The target is the phenylacetic acid degradation protein PaaD, from Oscillospiraceae: MLDFEKIVEYRNKRNRFARKLGIVVESISPGSARVVKTIEEDDLNPLNRAHGGVYFTMADSAAGSAMVSRGYAAVTMSANYNFFRSAAAGDVVTAEASEVKAGKTICVYDVRVTDQNGNLLGTGTFTFYQLEEKIEI

We start from this 68-residue minibinder: HETHREILAANRRQFEQEIEALRAEIEARRSGGDSDSEEAEETISDLEAILRAFERNLEYLEEEEASQ

The predicted pose of the binder on its target:
Amino acid sequence: MLDFEKIVEYRNKRNRFARKLGIVVESISPGSARVVKTIEEDDLNPLNRAHGGVYFTMADSAAGSAMVSRGYAAVTMSANYNFFRSAAAGDVVTAEASEVKAGKTICVYDVRVTDQNGNLLGTGTFTFYQLEEKIEI
Amino acid sequence: HETHREILAANRRQFEQEIEALRAEIEARRSGGDSDSEEAEETISDLEAILRAFERNLEYLEEEEASQ
Repeated sequence: MLDFEKIVEYRNKRNRFARKLGIVVESISPGSARVVKTIEEDDLNPLNRAHGGVYFTMADSAAGSAMVSRGYAAVTMSANYNFFRSAAAGDVVTAEASEVKAGKTICVYDVRVTDQNGNLLGTGTFTFYQLEEKIEI
Repeated sequence: HETHREILAANRRQFEQEIEALRAEIEARRSGGDSDSEEAEETISDLEAILRAFERNLEYLEEEEASQ
């Protein structure tokens, strides 16, 4: 039985790009994950809304965390993210990923991204190529 | 509000087009000459999973539209 709290610690320590952006994995369970970030001034685009890359990176972190809940390393093979609404500085953004298929090699996850009021900011579909290597936790 | 609703509607049309294209792709592969090979079956299964993910994302979008 995998220790999901150790996987959370692993992701928060080792997913350095997400950590640089202040994205925190809040929870992982079998085939799902939740990440959170508070939007700060340095995250803003020229229109003073959170940059599109913030949402995408959060979605990728959530989907990747859900993927590695299976215990194997993986690489992103393809991704789709759709932008519906933007966040402002001070908003708390959450990305939640759910497993659609854990195939032999190809694994598929959906992601929804919401703000602190439950407004839907966007959605995504992430596919991963599962590697043979196990994560080192 | 008006811009947000327009963005949701445009996204819904895009999702609907992508879903239709995926359904057509799956049907084409099921009708293919080698459609019963293990590799072909896994490919169809992968496409079906991607389709289900898009359908779920459309459901999230429709829920958001209803709340407007």

The site is mostly a surface of beta strands, carrying the target's N80, N82, K101, V108, D110, R112, T123 and T125, with F84 and R85 on an adjoining loop. The binder's second helix lies across the strands, while its first helix meets the region around F84. As we go, residues numbered up to 68 are the binder's, and higher numbers are the target's. Every structure and outcome here is a computer prediction from a model's assessment of the interface, not a measurement.

## Variant 1

We begin in helix 2, with A53->S and N57->H. A53 rests on the target's T125, while N57 touches T123 and hydrogen-bonds to T125 and the G124 backbone.

Expected affinity is essentially unchanged, so we keep the starting design. Both new side chains bond to D110 and T125, and H57 also to T123. Perhaps the added bonds only repay the cost of taking polar groups out of water.

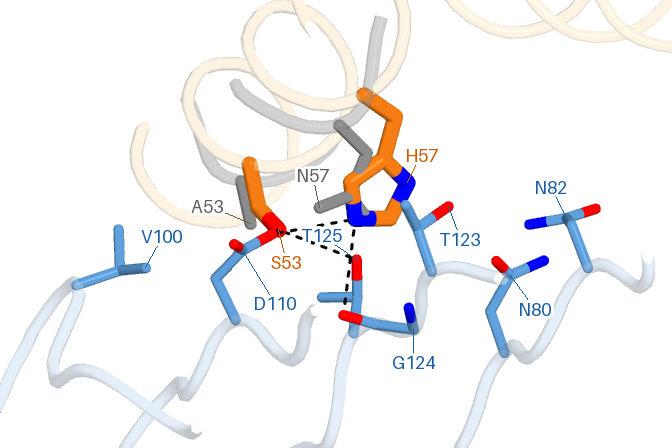
A53->S and N57->H near D110, T123 and T125, with old side chains gray, new ones orange and target residues blue. Only one of the repeated predictions is pictured each time, with dashes for its possible hydrogen bonds; the discussion ignores those that don't recur across predictions.

## Variant 2

Now A53->S comes with F54->Y. Both original residues lie against T125.

The calculation favors this pair, and it becomes the running best. S53 adds a hydrogen bond to T125, Y54 keeps the ring's packing, and the binder's R52 reaches the V100 backbone. A small hydroxyl plausibly suits a threonine neighbor, though neither change is tested alone.

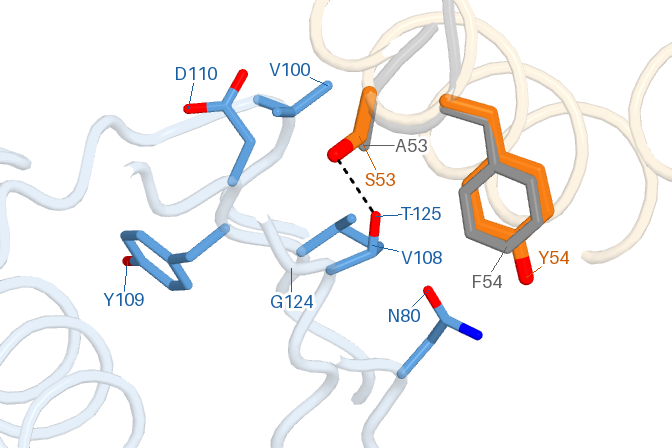
A53->S and F54->Y, with the target's V100, D110 and T125.

## Variant 3

Carrying S53 and Y54 forward, we try F15->Y in helix 1 and L61->V in helix 2. Both old residues touch F84, and F15 also meets N82.

This is expected to reduce affinity. Y15 hydrogen-bonds to N80 and N82 but leaves F84, which the shorter V61 still touches. Thinner cover over that aromatic ring may outweigh the new bonds in this setting.

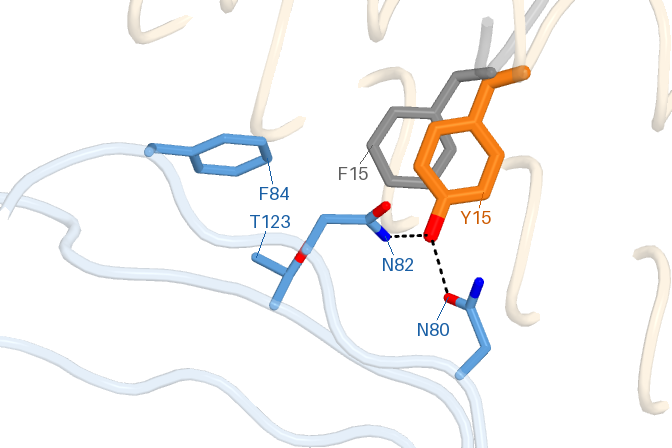
F15->Y beside the target's N80, N82 and F84.

## Variant 4

Next come N11->A, E55->Q and L61->V. N11, in helix 1, sits against F84, as does L61; E55, in helix 2, has no lasting partner on the target.

The variant is disfavored by the calculation. A11 and V61 still reach F84, and Q55 stays unengaged, but F15 loses its contacts and E42 its salt bridge to K101. Trimming side chains near F84 may shift how the whole binder sits.

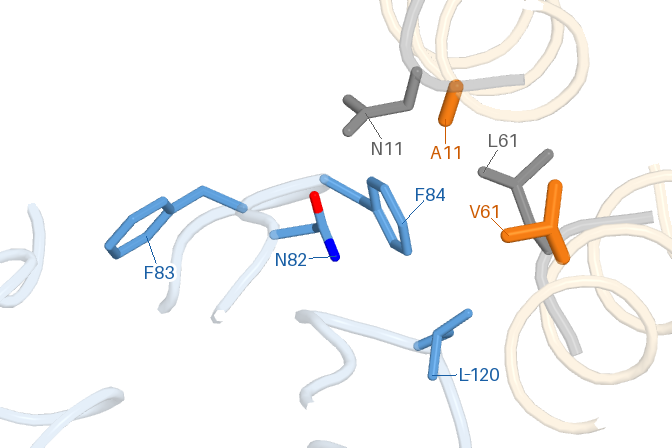
N11->A and L61->V around the target's N82 and F84.

## Variant 5

Here N11->A is paired with N57->H, altering a contact with F84 and the bonds to G124 and T125.

Affinity is expected to fall. H57 bonds to D110, T123 and T125, and A11 stays on F84, but the binder's I7 comes off that ring. Notice that a richer hydrogen-bond network need not give a better prediction.

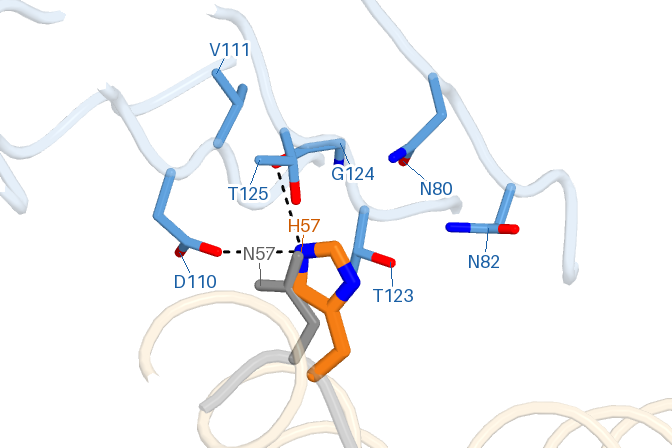
N57->H among the target's D110, T123, G124 and T125.

## Variant 6

What about F15->Y with N57->H? The phenylalanine covers N82 and F84, and the asparagine holds the strand from T123 to T125.

The calculation disfavors the combination. Y15 bonds to N82 but gives up F84, while H57 keeps the G124 backbone bond and loses T125. Either loss could contribute.

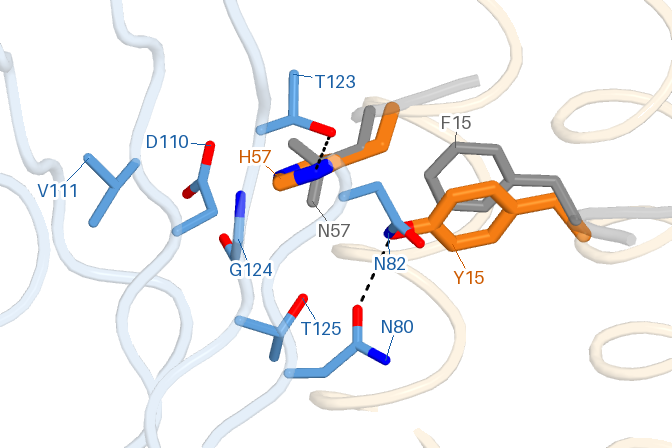
F15->Y and N57->H, with the target's N82, G124 and T125.

## Variant 7

This variant makes N11->I, S53->Y and N57->L. N11 touches F84, and both S53 and N57 hydrogen-bond to T125.

It is expected to reduce affinity sharply. The model cannot place the binder reliably, so we have no new contacts to read. Tyrosine may be too large for position 53, and leucine cannot supply asparagine's hydrogen bonds.

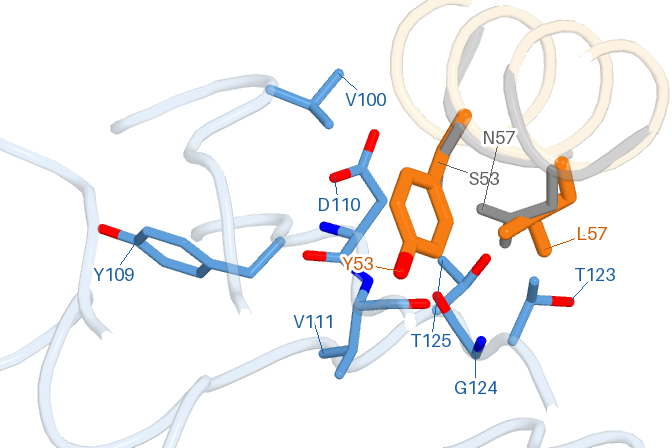
S53->Y and N57->L laid onto the earlier design's pose, near the target's D110, G124 and T125.

## Variant 8

Now consider H4->L, D46->E and I50->F. H4, early in helix 1, bonds to R85 and the F84 backbone. In helix 2, D46 pairs with K101 and touches I106, while I50 rests on V108 and T127.

The set is strongly disfavored by the calculation, and no trustworthy binding arrangement emerges. A longer acid and a bulky ring might crowd the strands, but we cannot single out a cause.

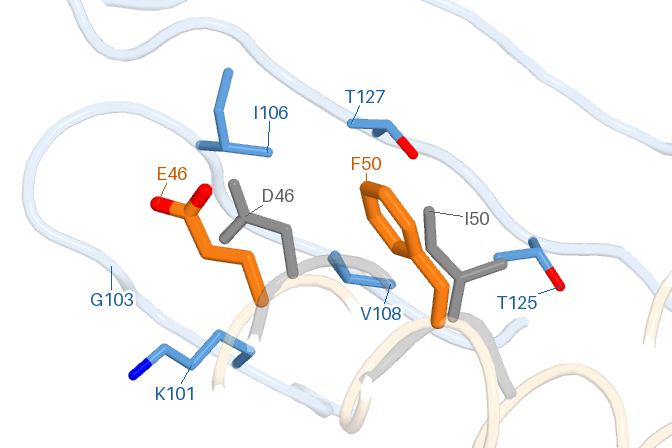
D46->E and I50->F near the target's K101, I106 and V108.

## Variant 9

In the same region, we have D46->W and A49->I. D46 forms a salt bridge with K101, and A49, a helical turn along, nestles against K101 and V108.

Predicted affinity drops steeply, with the binder's placement left uncertain. Removing the charge that complements lysine, while adding bulk where the helix lies close, is a plausible explanation.

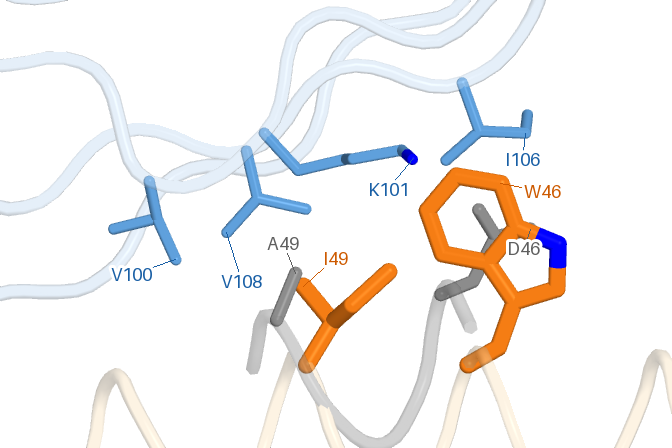
D46->W and A49->I, with the target's K101, I106 and V108.

## Variant 10

We turn to N11->A with Y60->E. N11 contacts F84, and Y60, late in helix 2, lies over R112 and T123.

These changes are expected to reduce affinity. E60 does form a salt bridge with R112 and touches L120 and T123, but I7, A11 and F15 are all off F84. The new charge pair may not make up for that lost packing.

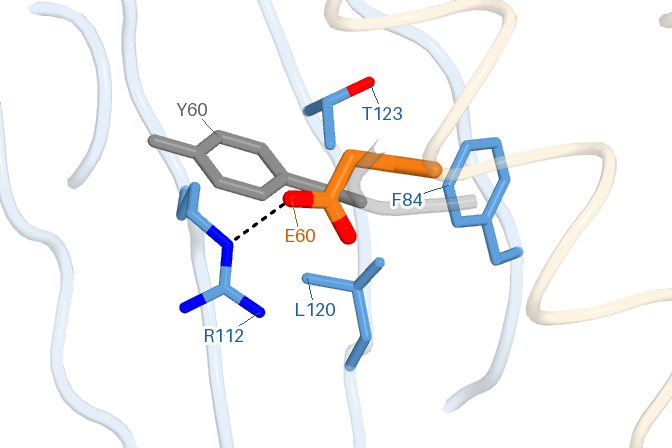
Y60->E beside the target's R112, L120 and T123.

## Variant 11

Take N11->L and S53->V, which replace an amide against F84 and a hydroxyl bonded to T125.

The calculation disfavors this heavily and offers no dependable structure of the complex. Valine lacks the hydroxyl and branches close to the backbone, which may fit poorly here, although L11 could share the responsibility.

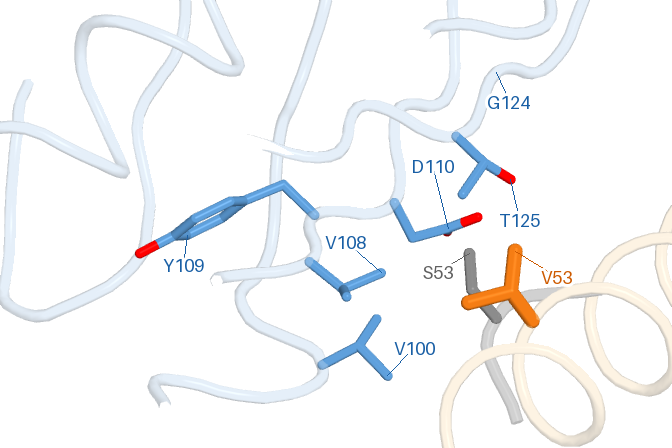
S53->V near the target's V108, D110 and T125.

## Variant 12

Next, E42->D accompanies N57->H. E42, early in helix 2, makes a salt bridge to K101, and N57 bonds to G124 and T125.

The expected result is reduced affinity. H57 bonds to D110 and the G124 backbone but no longer to T125, and D42 only grazes K101. Aspartate keeps the charge, yet probably lacks the reach.

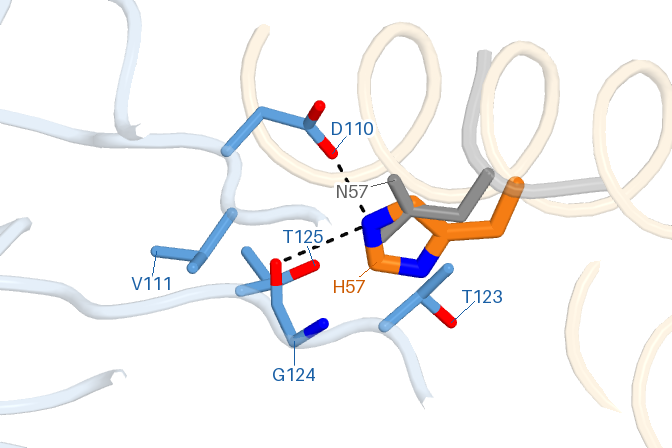
N57->H facing the target's D110, G124 and T125.

## Variant 13

Here we combine H4->Q, F15->Y and L61->V. All the old residues touch F84; H4 also bonds to R85, and F15 leans on N82.

This variant is expected to enhance affinity, and it becomes the running best. Q4 scarcely meets F84, while V61 stays against it. Y15, N11 and N57 now hydrogen-bond to N82, and S53 to D110.

Compare variant 3, which was disfavored and differs only in retaining H4. The glutamine makes the difference in this background, despite its slight contact. Releasing the loop may let the binder settle around N82.

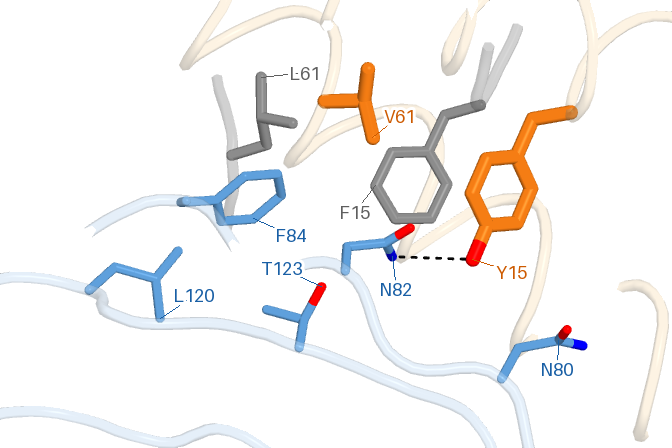
F15->Y and L61->V, with the target's N80, N82 and F84.

## Variant 14

With Q4, Y15 and V61 carried forward, we try N11->S, E42->Y and R56->K. N11 now bonds to N82, E42 engages K101 and K104, and R56, in helix 2, pairs with D110.

A large reduction in affinity is predicted. K56 preserves the salt bridge, but S11 loses steady contact, Y42 moves onto M77 and I106, and the binder's S45 lets go of K101. Weakened polar anchoring on both helices is a likely reason.

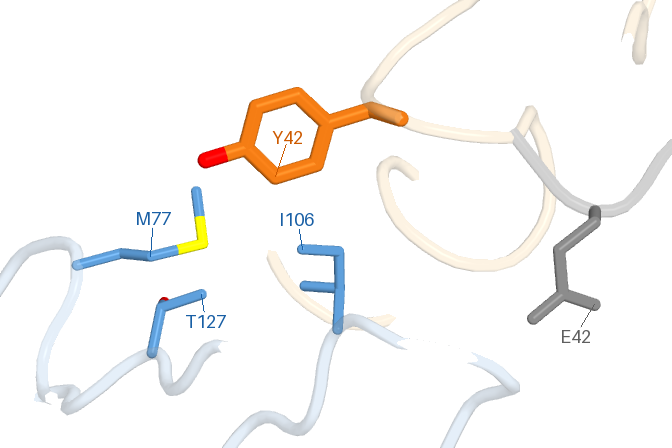
E42->Y near the target's M77, I106 and T127, with the old binder laid onto the new pose.

## Variant 15

Now come A49->M and S53->V. A49 sits against K101 and V108, and S53 bonds to D110 and T125.

The pair is strongly disfavored by the calculation, which cannot settle on a reliable placement. Every variant that enlarges residue 49 or replaces S53 has fared this way so far. That suggests tight space, though none of those changes came alone.

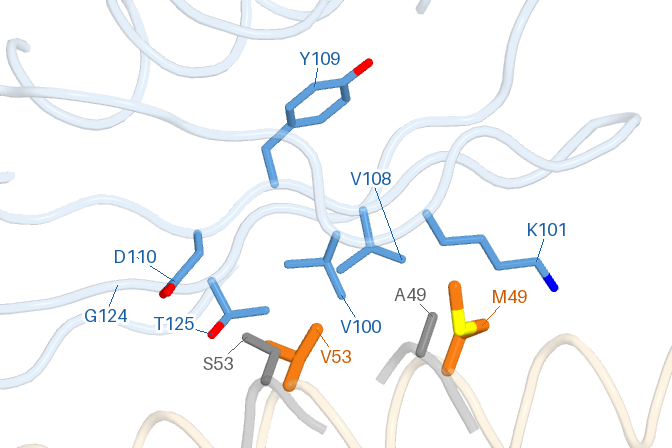
A49->M and S53->V over the target's K101, V108, D110 and T125.

## Variant 16

Along helix 2, we make D46->V, R56->K and Y60->K. D46 pairs with K101 and R56 with D110, while Y60 now spans F84, R112, L120 and T123.

Expected affinity falls a long way. V46 keeps some packing but cannot form a salt bridge, and K56 disengages. K60 takes over D110, yet sits near the positive R112. Lost charge pairing, repulsion and the missing ring could all contribute.

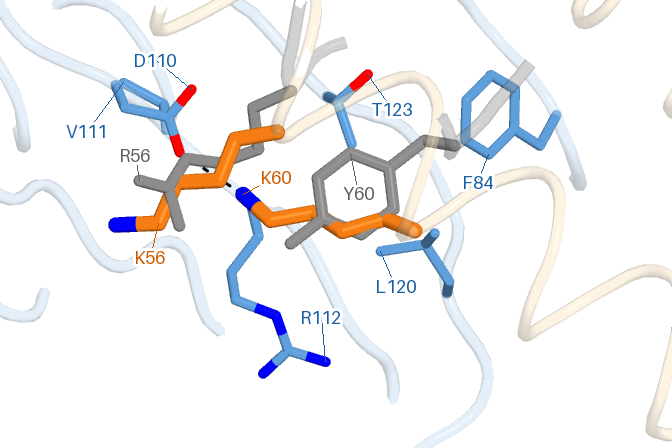
R56->K and Y60->K beside the target's D110, R112 and T123.

## Variant 17

What happens with Y15->L and Y60->L? Y15 packs against and bonds to N82; Y60 bonds to R112 within its broad patch.

The calculation disfavors the leucines. L15 hardly reaches N82, and N11 and N57 lose their bonds to it, while L60 retains only packing against R112 and T123. I7 and N11 regain F84, but that apparently cannot replace what the tyrosines' reach and hydroxyls provide.

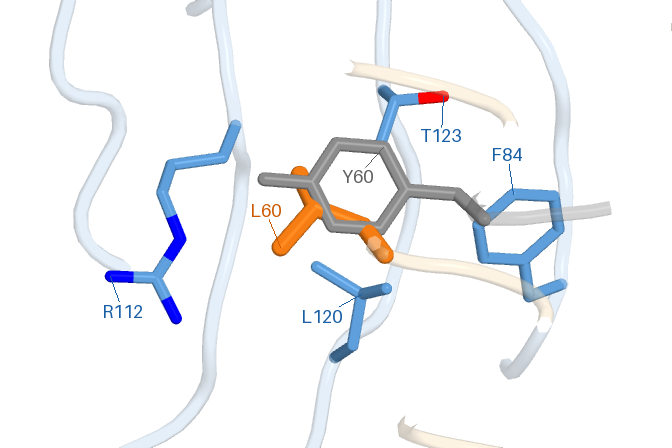
Y60->L among the target's F84, R112, L120 and T123.

## Variant 18

This variant brings Y15->N, R52->F and Y54->K. Y15 bonds to N82, R52 rests on V100, and Y54 bonds to N80 while lying against T125.

It is expected to reduce affinity greatly. N15 keeps a bond to N82 without the packing, F52 still meets V100, and K54 only brushes N80 and T125. Losing the tyrosine rings' surface contact is a reasonable explanation.

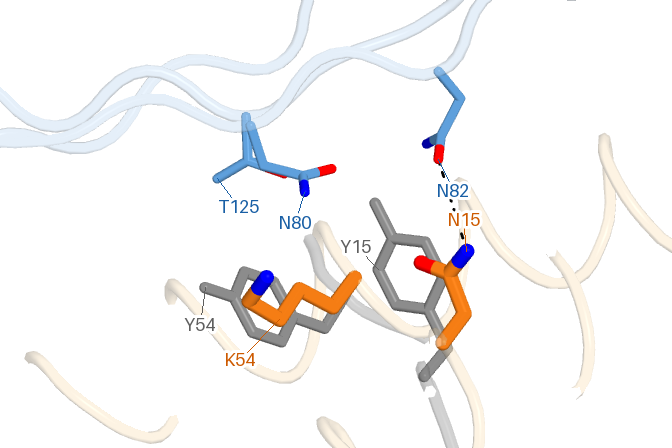
Y15->N and Y54->K, with the target's N80, N82 and T125.

## What the target asks of a binder

The best design overall is variant 13: HETQREILAANRRQYEQEIEALRAEIEARRSGGDSDSEEAEETISDLEAILRSYERNLEYVEEEEASQ

It carries H4->Q, F15->Y, A53->S, F54->Y and L61->V, and the calculation strongly favors it over the start, with a confidently modelled interface.

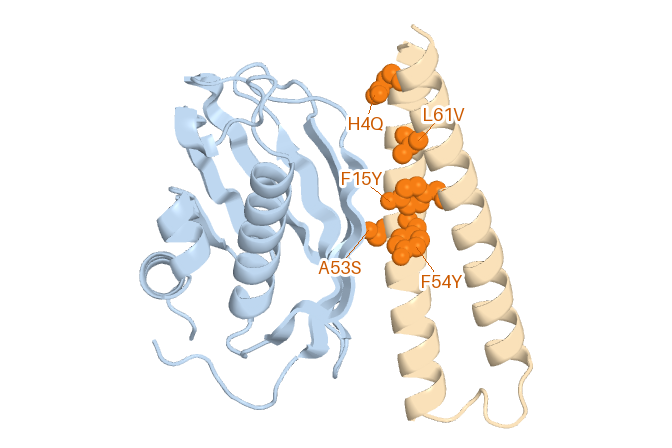
The whole final complex, with the target pale blue, the binder pale orange and side chains that differ from the start as orange spheres.

So what do the predictions favor? Helix 2 carries most of the interface. It offers acids at 42 and 46 to the target's K101, with glutamate's reach at 42, and compact packing from A49 and I50 over V108. In the middle, the preferred design has a small hydroxyl at 53, arginine at 56 and asparagine at 57, matching D110 and the polar strand around T125. Tyrosines at 54 and 60 combine packing with hydrogen bonds to N80 and R112.

On helix 1, the predictions favor N11 and Y15 bonding to N82, provided glutamine replaces histidine at 4, while L8, Y60 and V61 keep F84 covered.

Because the changes came in groups, the warnings are inferences. The predictions argue against bulk at 49, 50 and 53, against shortening or removing the acids facing K101, and against trading the tyrosines for smaller or charged residues. Extra hydrogen bonds alone, as histidine at 57 illustrates, are no assurance of higher predicted affinity.